Q: The target is the long-chain acyl-CoA thioesterase FadM from Brevibacillus: MAHTFAFTVRSTEVDFIGHVNNAKYLEYMEWARFDWLITEGYTIEELQRRHIFPVVVNMNVNYRSELVMGDEITIHTTLVNVGKRSFVIKHELHHEKKGLVADGLVTMVMIDQTKRRAVELPNELKELFLSIQKEELIP

The starting binder is an antibody Fv: VH: EVQLVESGAEVKKPGSSVKVSCKASGGTFDTLIISWVRQAPGQGLEWMGRIMIKDGTPRYAQKFQGRVTITADESTSTAYMELSSLRSEDTAVYYCARAVYSRGMWLFAYWGQGTTVTVSS VL: QSALTQPASVSGSLGQSVTISCTGTSSDFGVYLPVSWYQQHPGKAPNLMIYDTNRLSGVSNRFSGSKSGNTASLTISGLQAEDEADYYCSSYKSHSLFVFGGGTKLTVL

Modelled complex:
Amino acid sequence: MAHTFAFTVRSTEVDFIGHVNNAKYLEYMEWARFDWLITEGYTIEELQRRHIFPVVVNMNVNYRSELVMGDEITIHTTLVNVGKRSFVIKHELHHEKKGLVADGLVTMVMIDQTKRRAVELPNELKELFLSIQKEELIP
Amino acid sequence: EVQLVESGAEVKKPGSSVKVSCKASGGTFDTLIISWVRQAPGQGLEWMGRIMIKDGTPRYAQKFQGRVTITADESTSTAYMELSSLRSEDTAVYYCARAVYSRGMWLFAYWGQGTTVTVSS
Amino acid sequence: QSALTQPASVSGSLGQSVTISCTGTSSDFGVYLPVSWYQQHPGKAPNLMIYDTNRLSGVSNRFSGSKSGNTASLTISGLQAEDEADYYCSSYKSHSLFVFGGGTKLTVL
């Protein structure tokens, strides 16, 4: 896995039946994406300085198990594909007993906030993604 | 195939700096990611930080932020780790290790021989 | 304090089996722990042995990795004198943030 993010489902995230609403799963995936960006040095301040922001243009989500308050979740995020101005990532939500509780395939596009159009990925992200895509065989 | 060769042992006084080198050979250089890992006598491994050689952008463990500087020279496929304001507890063996993405994981598949740094009066 | 917890030492007699655990905290790694295992003999650099639950090519089949929840385990069967070494687990949040367990000294009796 390229990145991991862990959290515990809170009481404010469940509905009157005690289950997490399907829209909250998308918020959890977003938390993982922001955590990944921060880990790579793309704080909100840095993105604003560069006038760029990665935006979601497509999501495909599978809901496999319900979540309740107190559930401990780990989200693994991996690179699926990379283009000149876009990339595709996969989120997998894991629970110790329930297993894989959800997964999402997310297409991101890098946007120039000033010009409001797609722009090339930053060079350091291209190099990171190239390293992952080349995947070296170990002896 | 891929080999990492580190610079020689160093003896330093408290308050000084040390710079250790790690030269990679036997592989391509456009995907070379080097980490620095130290081990004090009788102690465990401690990850310090890493650099992507081609990009030149370092990342550091929080513990070492502000005292460690990791740099690279792409033309020689060499990474450097400089630790400043040395104290006796910085006495350790300093390893470089190459992180590779393989089988869906980041792995330290290749290690330097280690550089002993002794900090004493 | 490492985010990966290992026992400080384990011991076993020749021919026995031992298991070394590596446990991550839920707040750092959650309930899924992708680990790698390294063997280190005195005076030598660490050497990668196990990635997740798979052996690296050339590693004896006496070494096996397993996982359950946030705990990974290295099992060494048929203990031999040369297995006496320090063993480390490692994991990562990303390629920019790695951690090692505190290490386990294996003594062969």
């Amino acid at each position: 896995m390229a990145h991991t993010f862990a959290f515990t489902v809170r009481s404010t995230e469940v509905d009157f039946i005690g289950h997490v609403n399907n829209a909250k799963y998308l918020e959890y995936m977003e938390w993982a994406r922001f955590d990944w960006l921060i880990t790579e040095g793309y704080t909100i301040e840095e993105l604003q300085r560069r006038h760029i922001f990665p935006v979601v243009v497509n999501m495909n989500v599978n809901y496999r198990s319900e979540l309740v308050m107190g559930d401990e979740i780990t989200i693994h995020t991996t690179l699926v594909n990379v283009g000149k101005r876009s990339f595709v990532i996969k989120h997998e939500l894991h629970h110790e007993k329930k297993g894989l509780v959800a997964d999402g395939l997310v297409t991101m596009v890098m946007i120039d906030q000033t010009k409001r159009r797609a722009v090339e990925l930053p060079n350091e992200l291209k190099e990171l993604f190239l390293s992952i895509q080349k995947e070296e065989l170990i002896p | 195939e891929v080999q990492l060769v580190e610079s020689g042992a160093e003896v330093k006084k408290p308050g000084s700096s040390v710079k250790v080198s790690c030269k990679a050979s036997g592989g391509t250089f456009d995907t070379l990611i080097i980490s620095w890992v130290r081990q004090a006598p009788g102690q465990g491994l401690e990850w310090m930080g890493r650099i992507m050689i081609k990009d030149g952008t370092p990342r550091y463990a929080q513990k070492f932020q502000g005292r460690v500087t990791i740099t690279a020279d792409e033309s020689t496929s060499t990474a450097y780790m400089e630790l400043s304001s040395l104290r006796s507890e910085d006495t350790a063996v300093y390893y470089c290790a190459r992180a590779v993405y393989s089988r869906g994981m980041w792995l330290f598949a290749y290690w330097g021989q280690g550089t002993t740094v002794t900090v004493s009066s | 304090q490492s985010a990966l917890t290992q026992p400080a030492s384990v011991s076993g007699s020749l021919g026995q089996s031992v298991t070394i655990s590596c446990t991550g905290t839920s707040s750092d790694f959650g309930v899924y722990l992708p680990v790698s295992w390294y063997q280190q003999h005195p005076g030598k650099a660490p050497n990668l042995m196990i990635y997740d639950t798979n052996r690296l090519s050339g590693v004896s089949n006496r070494f096996s990795g397993s996982k359950s929840g946030n705990t990974a385990s290295l099992t060494i069967s048929g203990l031999q004198a040369e297995d006496e070494a320090d063993y480390y687990c490692s994991s990562y949040k990303s390629h920019s943030l790695f951690v090692f367990g505190g290490g386990t000294k294996l003594t062969v009796l």

Where does it sit?

A: It covers target helix residues E124 to K134 and the tail after them, mainly through its heavy chain (HC). The light chain (LC) reaches the target's N-terminus, D35, E40 and the region around T74 and H94. Numbering is sequential along each chain, and residues without HC or LC are the target's. All structures and binding outcomes here are computed rather than measured.

Q: What does LC Y32F do?

A: The tyrosine, in CDR-L1, rests against T74 and H76. The variant is predicted to bind much more weakly, so the start remains the incumbent. No reliable pose emerges, but only the hydroxyl is removed, which suggests that it matters.

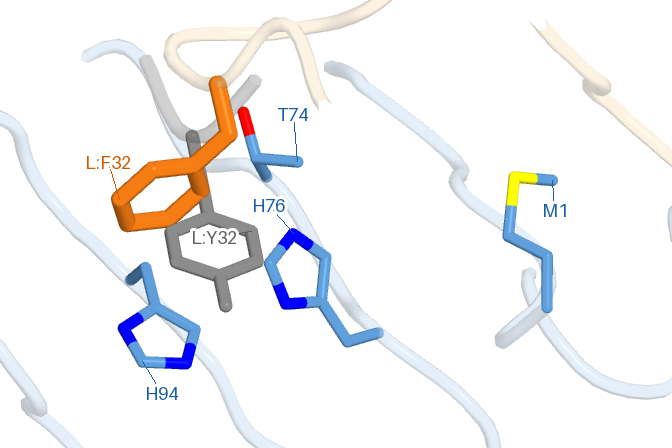
LC Y32F near M1, T74, H76 and H94, with the old side chain gray, the new one orange and target residues blue. In every panel, a dashed line is a polar contact in that particular model; the text counts only contacts that most of the models share.

Q: And the same swap in CDR-H3, HC Y101F?

A: This tyrosine lies against I132 and E135, with a backbone hydrogen bond to E136. The variant is predicted to bind more tightly and becomes the incumbent. Phenylalanine keeps those contacts and adds M1 and A2, though HC K54 leaves E127. A nonpolar ring probably suits these largely hydrophobic neighbours.

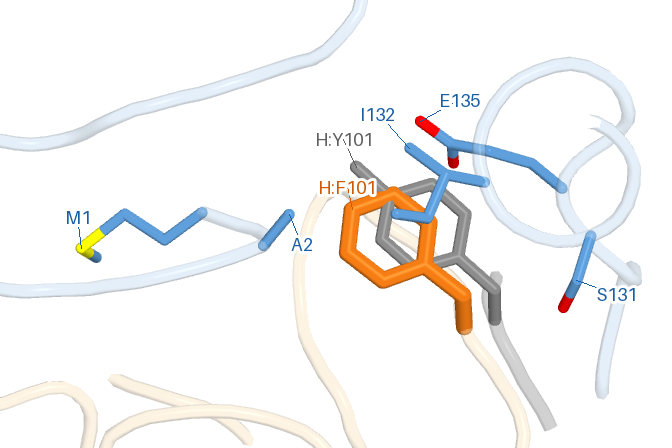
HC Y101F with target M1, A2, S131, I132 and E135.

Q: What about HC A109I?

A: This CDR-H3 alanine touches I138 in the target's tail. The variant is expected to be a far weaker binder and is dropped. It cannot be placed with confidence; perhaps there is no room for a branched side chain.

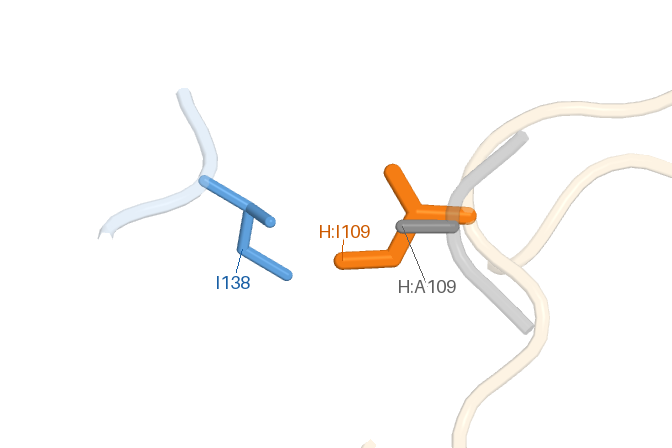
HC A109I beside target I138, overlaid on the earlier design's pose.

Q: How does LC V31I fare?

A: The CDR-L1 valine contacts target H95 and E96, and its backbone bonds to T74. Predicted binding is essentially unchanged, so the incumbent stays. Isoleucine keeps T74 and E96 and trades H95 for E72, apparently an even exchange.

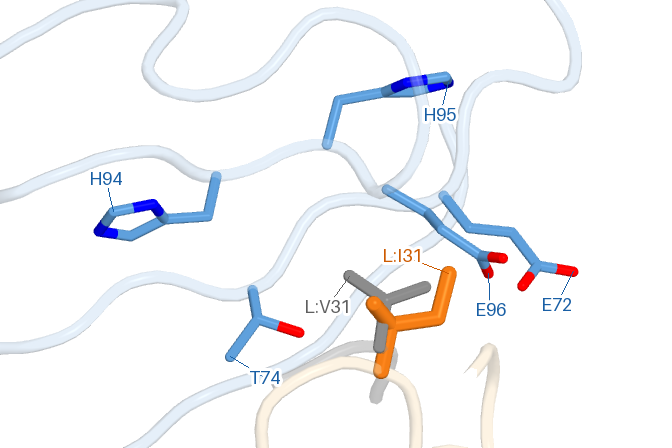
LC V31I with target E72, T74, H94, H95 and E96.

Q: And LC S96G?

A: This CDR-L3 serine hydrogen-bonds to E40. The variant is predicted to bind far more weakly, and serine stays. The pose is uncertain, but glycine has no hydroxyl to offer the carboxylate and may also loosen the loop.

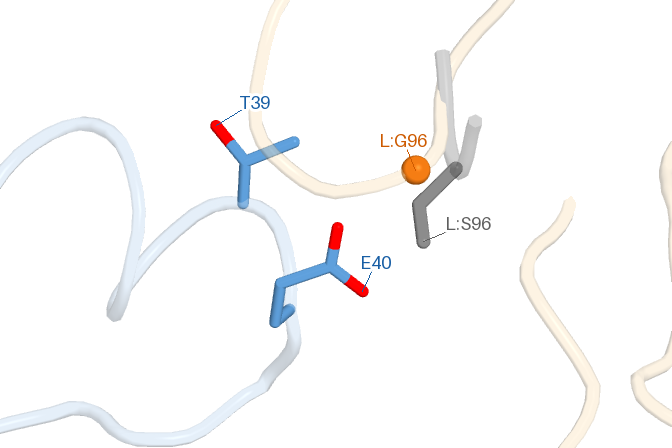
LC S96G near target T39 and E40, overlaid on the earlier design's pose.

Q: What happens with HC D55T?

A: The CDR-H2 aspartate sits against E124, another negative charge. The variant is expected to be a stronger binder and takes over as incumbent, with HC Y101F retained. Threonine contacts N123, E124 and E127. A neutral side chain likely relieves repulsion from this acidic stretch of helix.

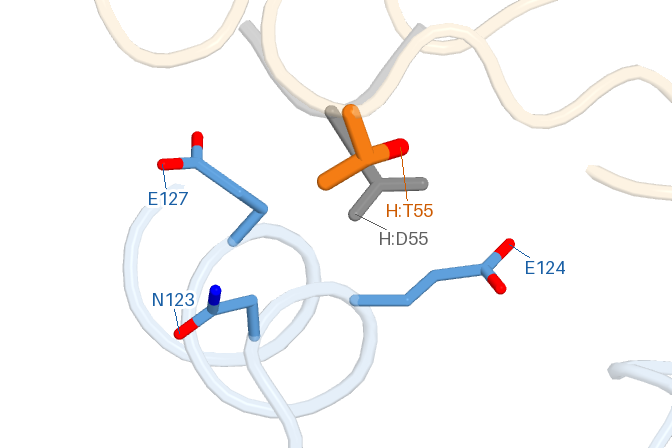
HC D55T with target N123, E124 and E127.

Q: What about LC S94W?

A: In the incumbent, this CDR-L3 serine only grazes A2, H3, W36, T39 and E40. The variant is predicted to bind much more weakly and is set aside. It has no dependable pose. Light contact with so many neighbours may indicate a space too narrow for tryptophan.

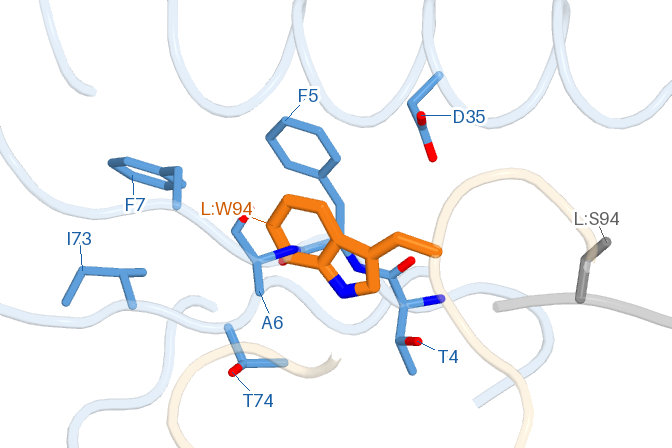
LC S94W near target T4, F5, A6 and D35, overlaid on the earlier design's pose.

Q: What does LC Y32N do?

A: The tyrosine now lies along target H94, H95 and E96, hydrogen-bonding to the backbone of the latter two, while its own backbone bonds to H76. The variant is expected to be a much weaker binder, so tyrosine stays. Asparagine finds no lasting contact. LC Y92 gains T39 and LC H95 gains D35, but HC R103 loses its bond to I138 and HC W106 loses A2. Taken with LC Y32F, this suggests the position needs both the ring's reach and its polar tip.

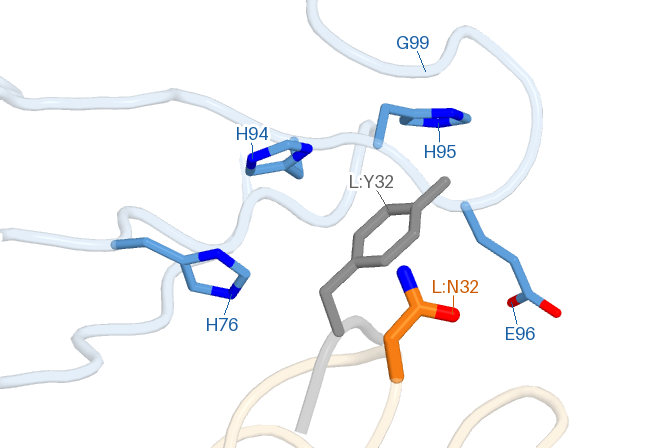
LC Y32N with target H76, H94, H95 and E96.

Q: And HC S102K?

A: This CDR-H3 serine bonds to the backbone of E136 and touches I138. The variant is predicted to bind far more weakly and is not kept. Its placement is unresolved. Despite the nearby glutamates, a long lysine probably cannot replace a short hydroxyl held close to the target's backbone.

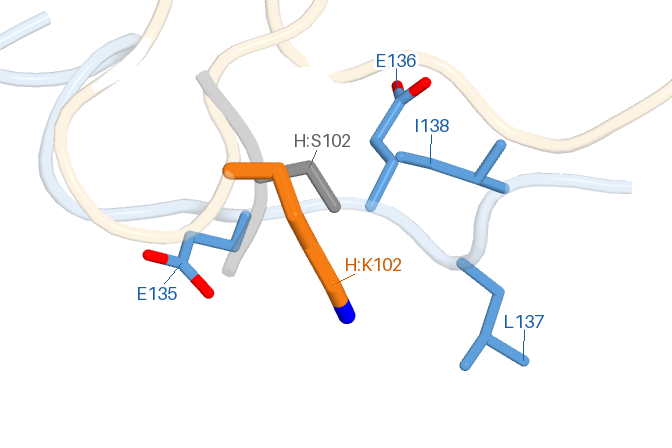
HC S102K with target E135, E136, L137 and I138.

Q: How does HC W106I fare?

A: The CDR-H3 tryptophan spans A2, L128, S131 and I132 and bonds to A2's backbone. The variant is expected to be a far weaker binder, leaving the incumbent in place. No trustworthy pose results. Isoleucine is hydrophobic too, but presumably cannot bridge the N-terminus and helix without the indole's breadth and NH group.

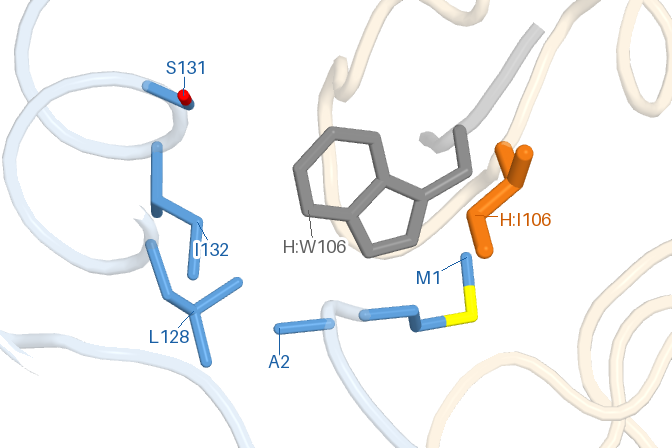
HC W106I near target A2, L128, S131 and I132, overlaid on the earlier design's pose.

Q: What about HC T31S?

A: The CDR-H1 threonine rests on L130 and S131. The variant is predicted to bind much more weakly and is dropped. Serine keeps only S131, while LC Y32 gains contact with T74. The missing methyl may cost the L130 contact, though that hardly explains so large an effect.

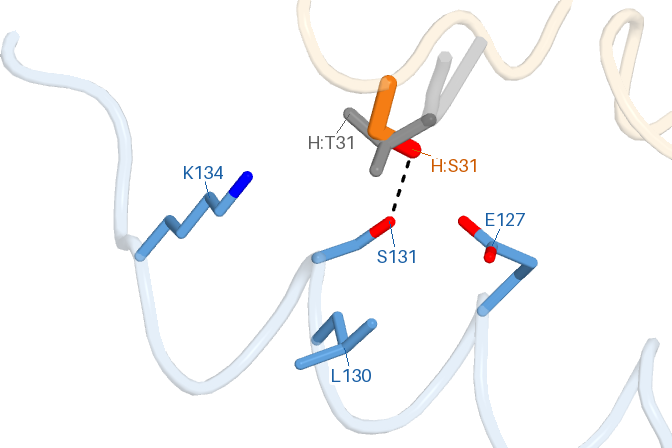
HC T31S with target E127, L130, S131 and K134.

Q: And HC M52V?

A: This CDR-H2 methionine lies across E124, E127 and L128. The variant is expected to be a much weaker binder, so methionine stays. Valine makes no consistent contact, and LC Y32 loses its bond to H76. Valine is probably too short to reach the helix.

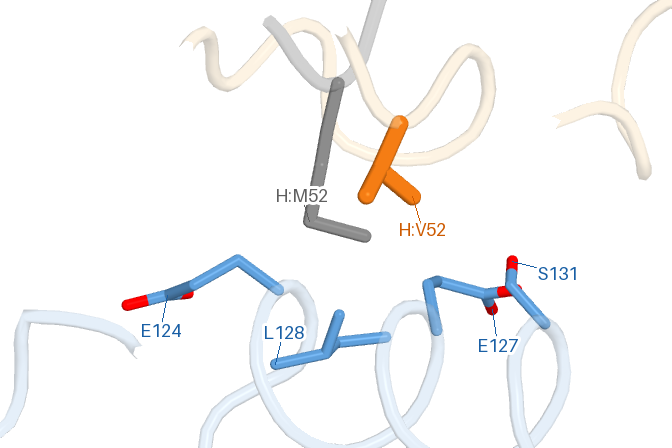
HC M52V with target E124, E127, L128 and S131.

Q: What happens with LC H95V?

A: The CDR-L3 histidine hydrogen-bonds to E40 and presses against it and L128. The variant is predicted to bind more tightly and becomes the incumbent. Valine only brushes A2, E40 and L128, so the contacts do not explain the gain. A smaller residue might let its neighbours settle around E40.

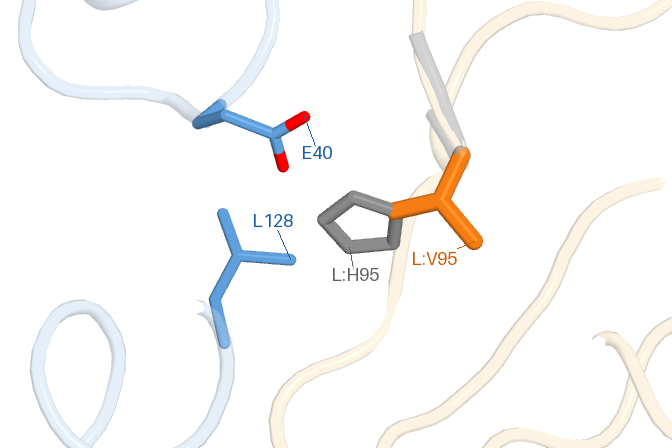
LC H95V with target E40 and L128.

Q: What does HC F101R do?

A: The phenylalanine contacts M1, A2, I132 and E135, with its backbone bonded to E136. The variant is predicted to bind far more weakly and is not kept. Arginine retains that bond and forms salt bridges with E40 and E135, but leaves M1 and A2, and the binder shifts. HC R50 switches its salt bridge from E40 to E127 and comes close to the like charge of HC R59. HC T31 loses S131, and HC M52 loses L128. As with HC Y101F, a nonpolar ring seems the better fit.

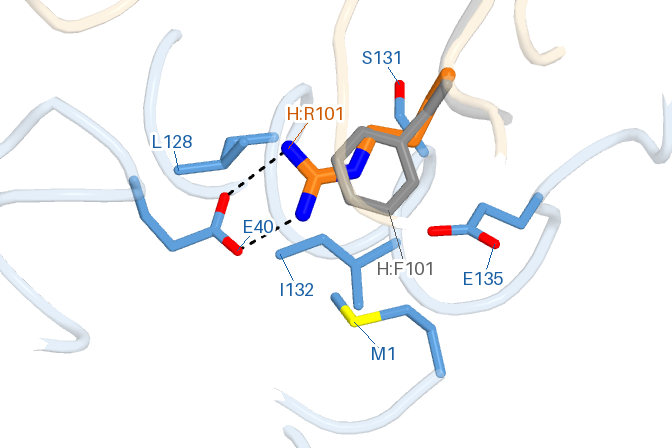
HC F101R near target M1, E40, I132 and E135, with the old binder overlaid on the new pose.

Q: Which design is best overall?

A: The one carrying HC Y101F, HC D55T and LC H95V: VH: EVQLVESGAEVKKPGSSVKVSCKASGGTFDTLIISWVRQAPGQGLEWMGRIMIKTGTPRYAQKFQGRVTITADESTSTAYMELSSLRSEDTAVYYCARAVFSRGMWLFAYWGQGTTVTVSS VL: QSALTQPASVSGSLGQSVTISCTGTSSDFGVYLPVSWYQQHPGKAPNLMIYDTNRLSGVSNRFSGSKSGNTASLTISGLQAEDEADYYCSSYKSVSLFVFGGGTKLTVL

It is predicted to bind much more tightly than the start, with a confidently modelled interface.

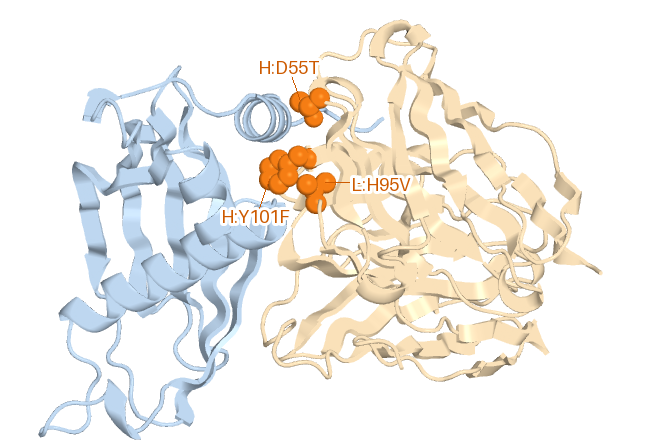
The whole final complex, with the target pale blue, the binder pale orange and side chains that differ from the start as orange spheres.

Q: What does this target want from a binder?

A: The predictions favor broad aromatics, HC F101 and HC W106, between the target's N-terminus and the helix around I132. Along that helix they favor long HC M52, methyl-bearing HC T31 and neutral HC T55 opposite the glutamates, with HC D30 pairing with K134. The tail suits small residues, HC S102 and HC A109, while HC R98 pairs with E136.

On the light chain they favor LC Y32 with both ring and hydroxyl, and small hydrogen-bond donors, LC S94 and LC S96, facing E40 on either side of compact LC V95. LC K93 pairs with D35, and LC V31 tolerates isoleucine.

They argue against placing an acid opposite E124, enlarging those small residues, trimming the side chains that reach the helix, or putting positive charges at HC positions 101 and 102 merely because the surface is acidic.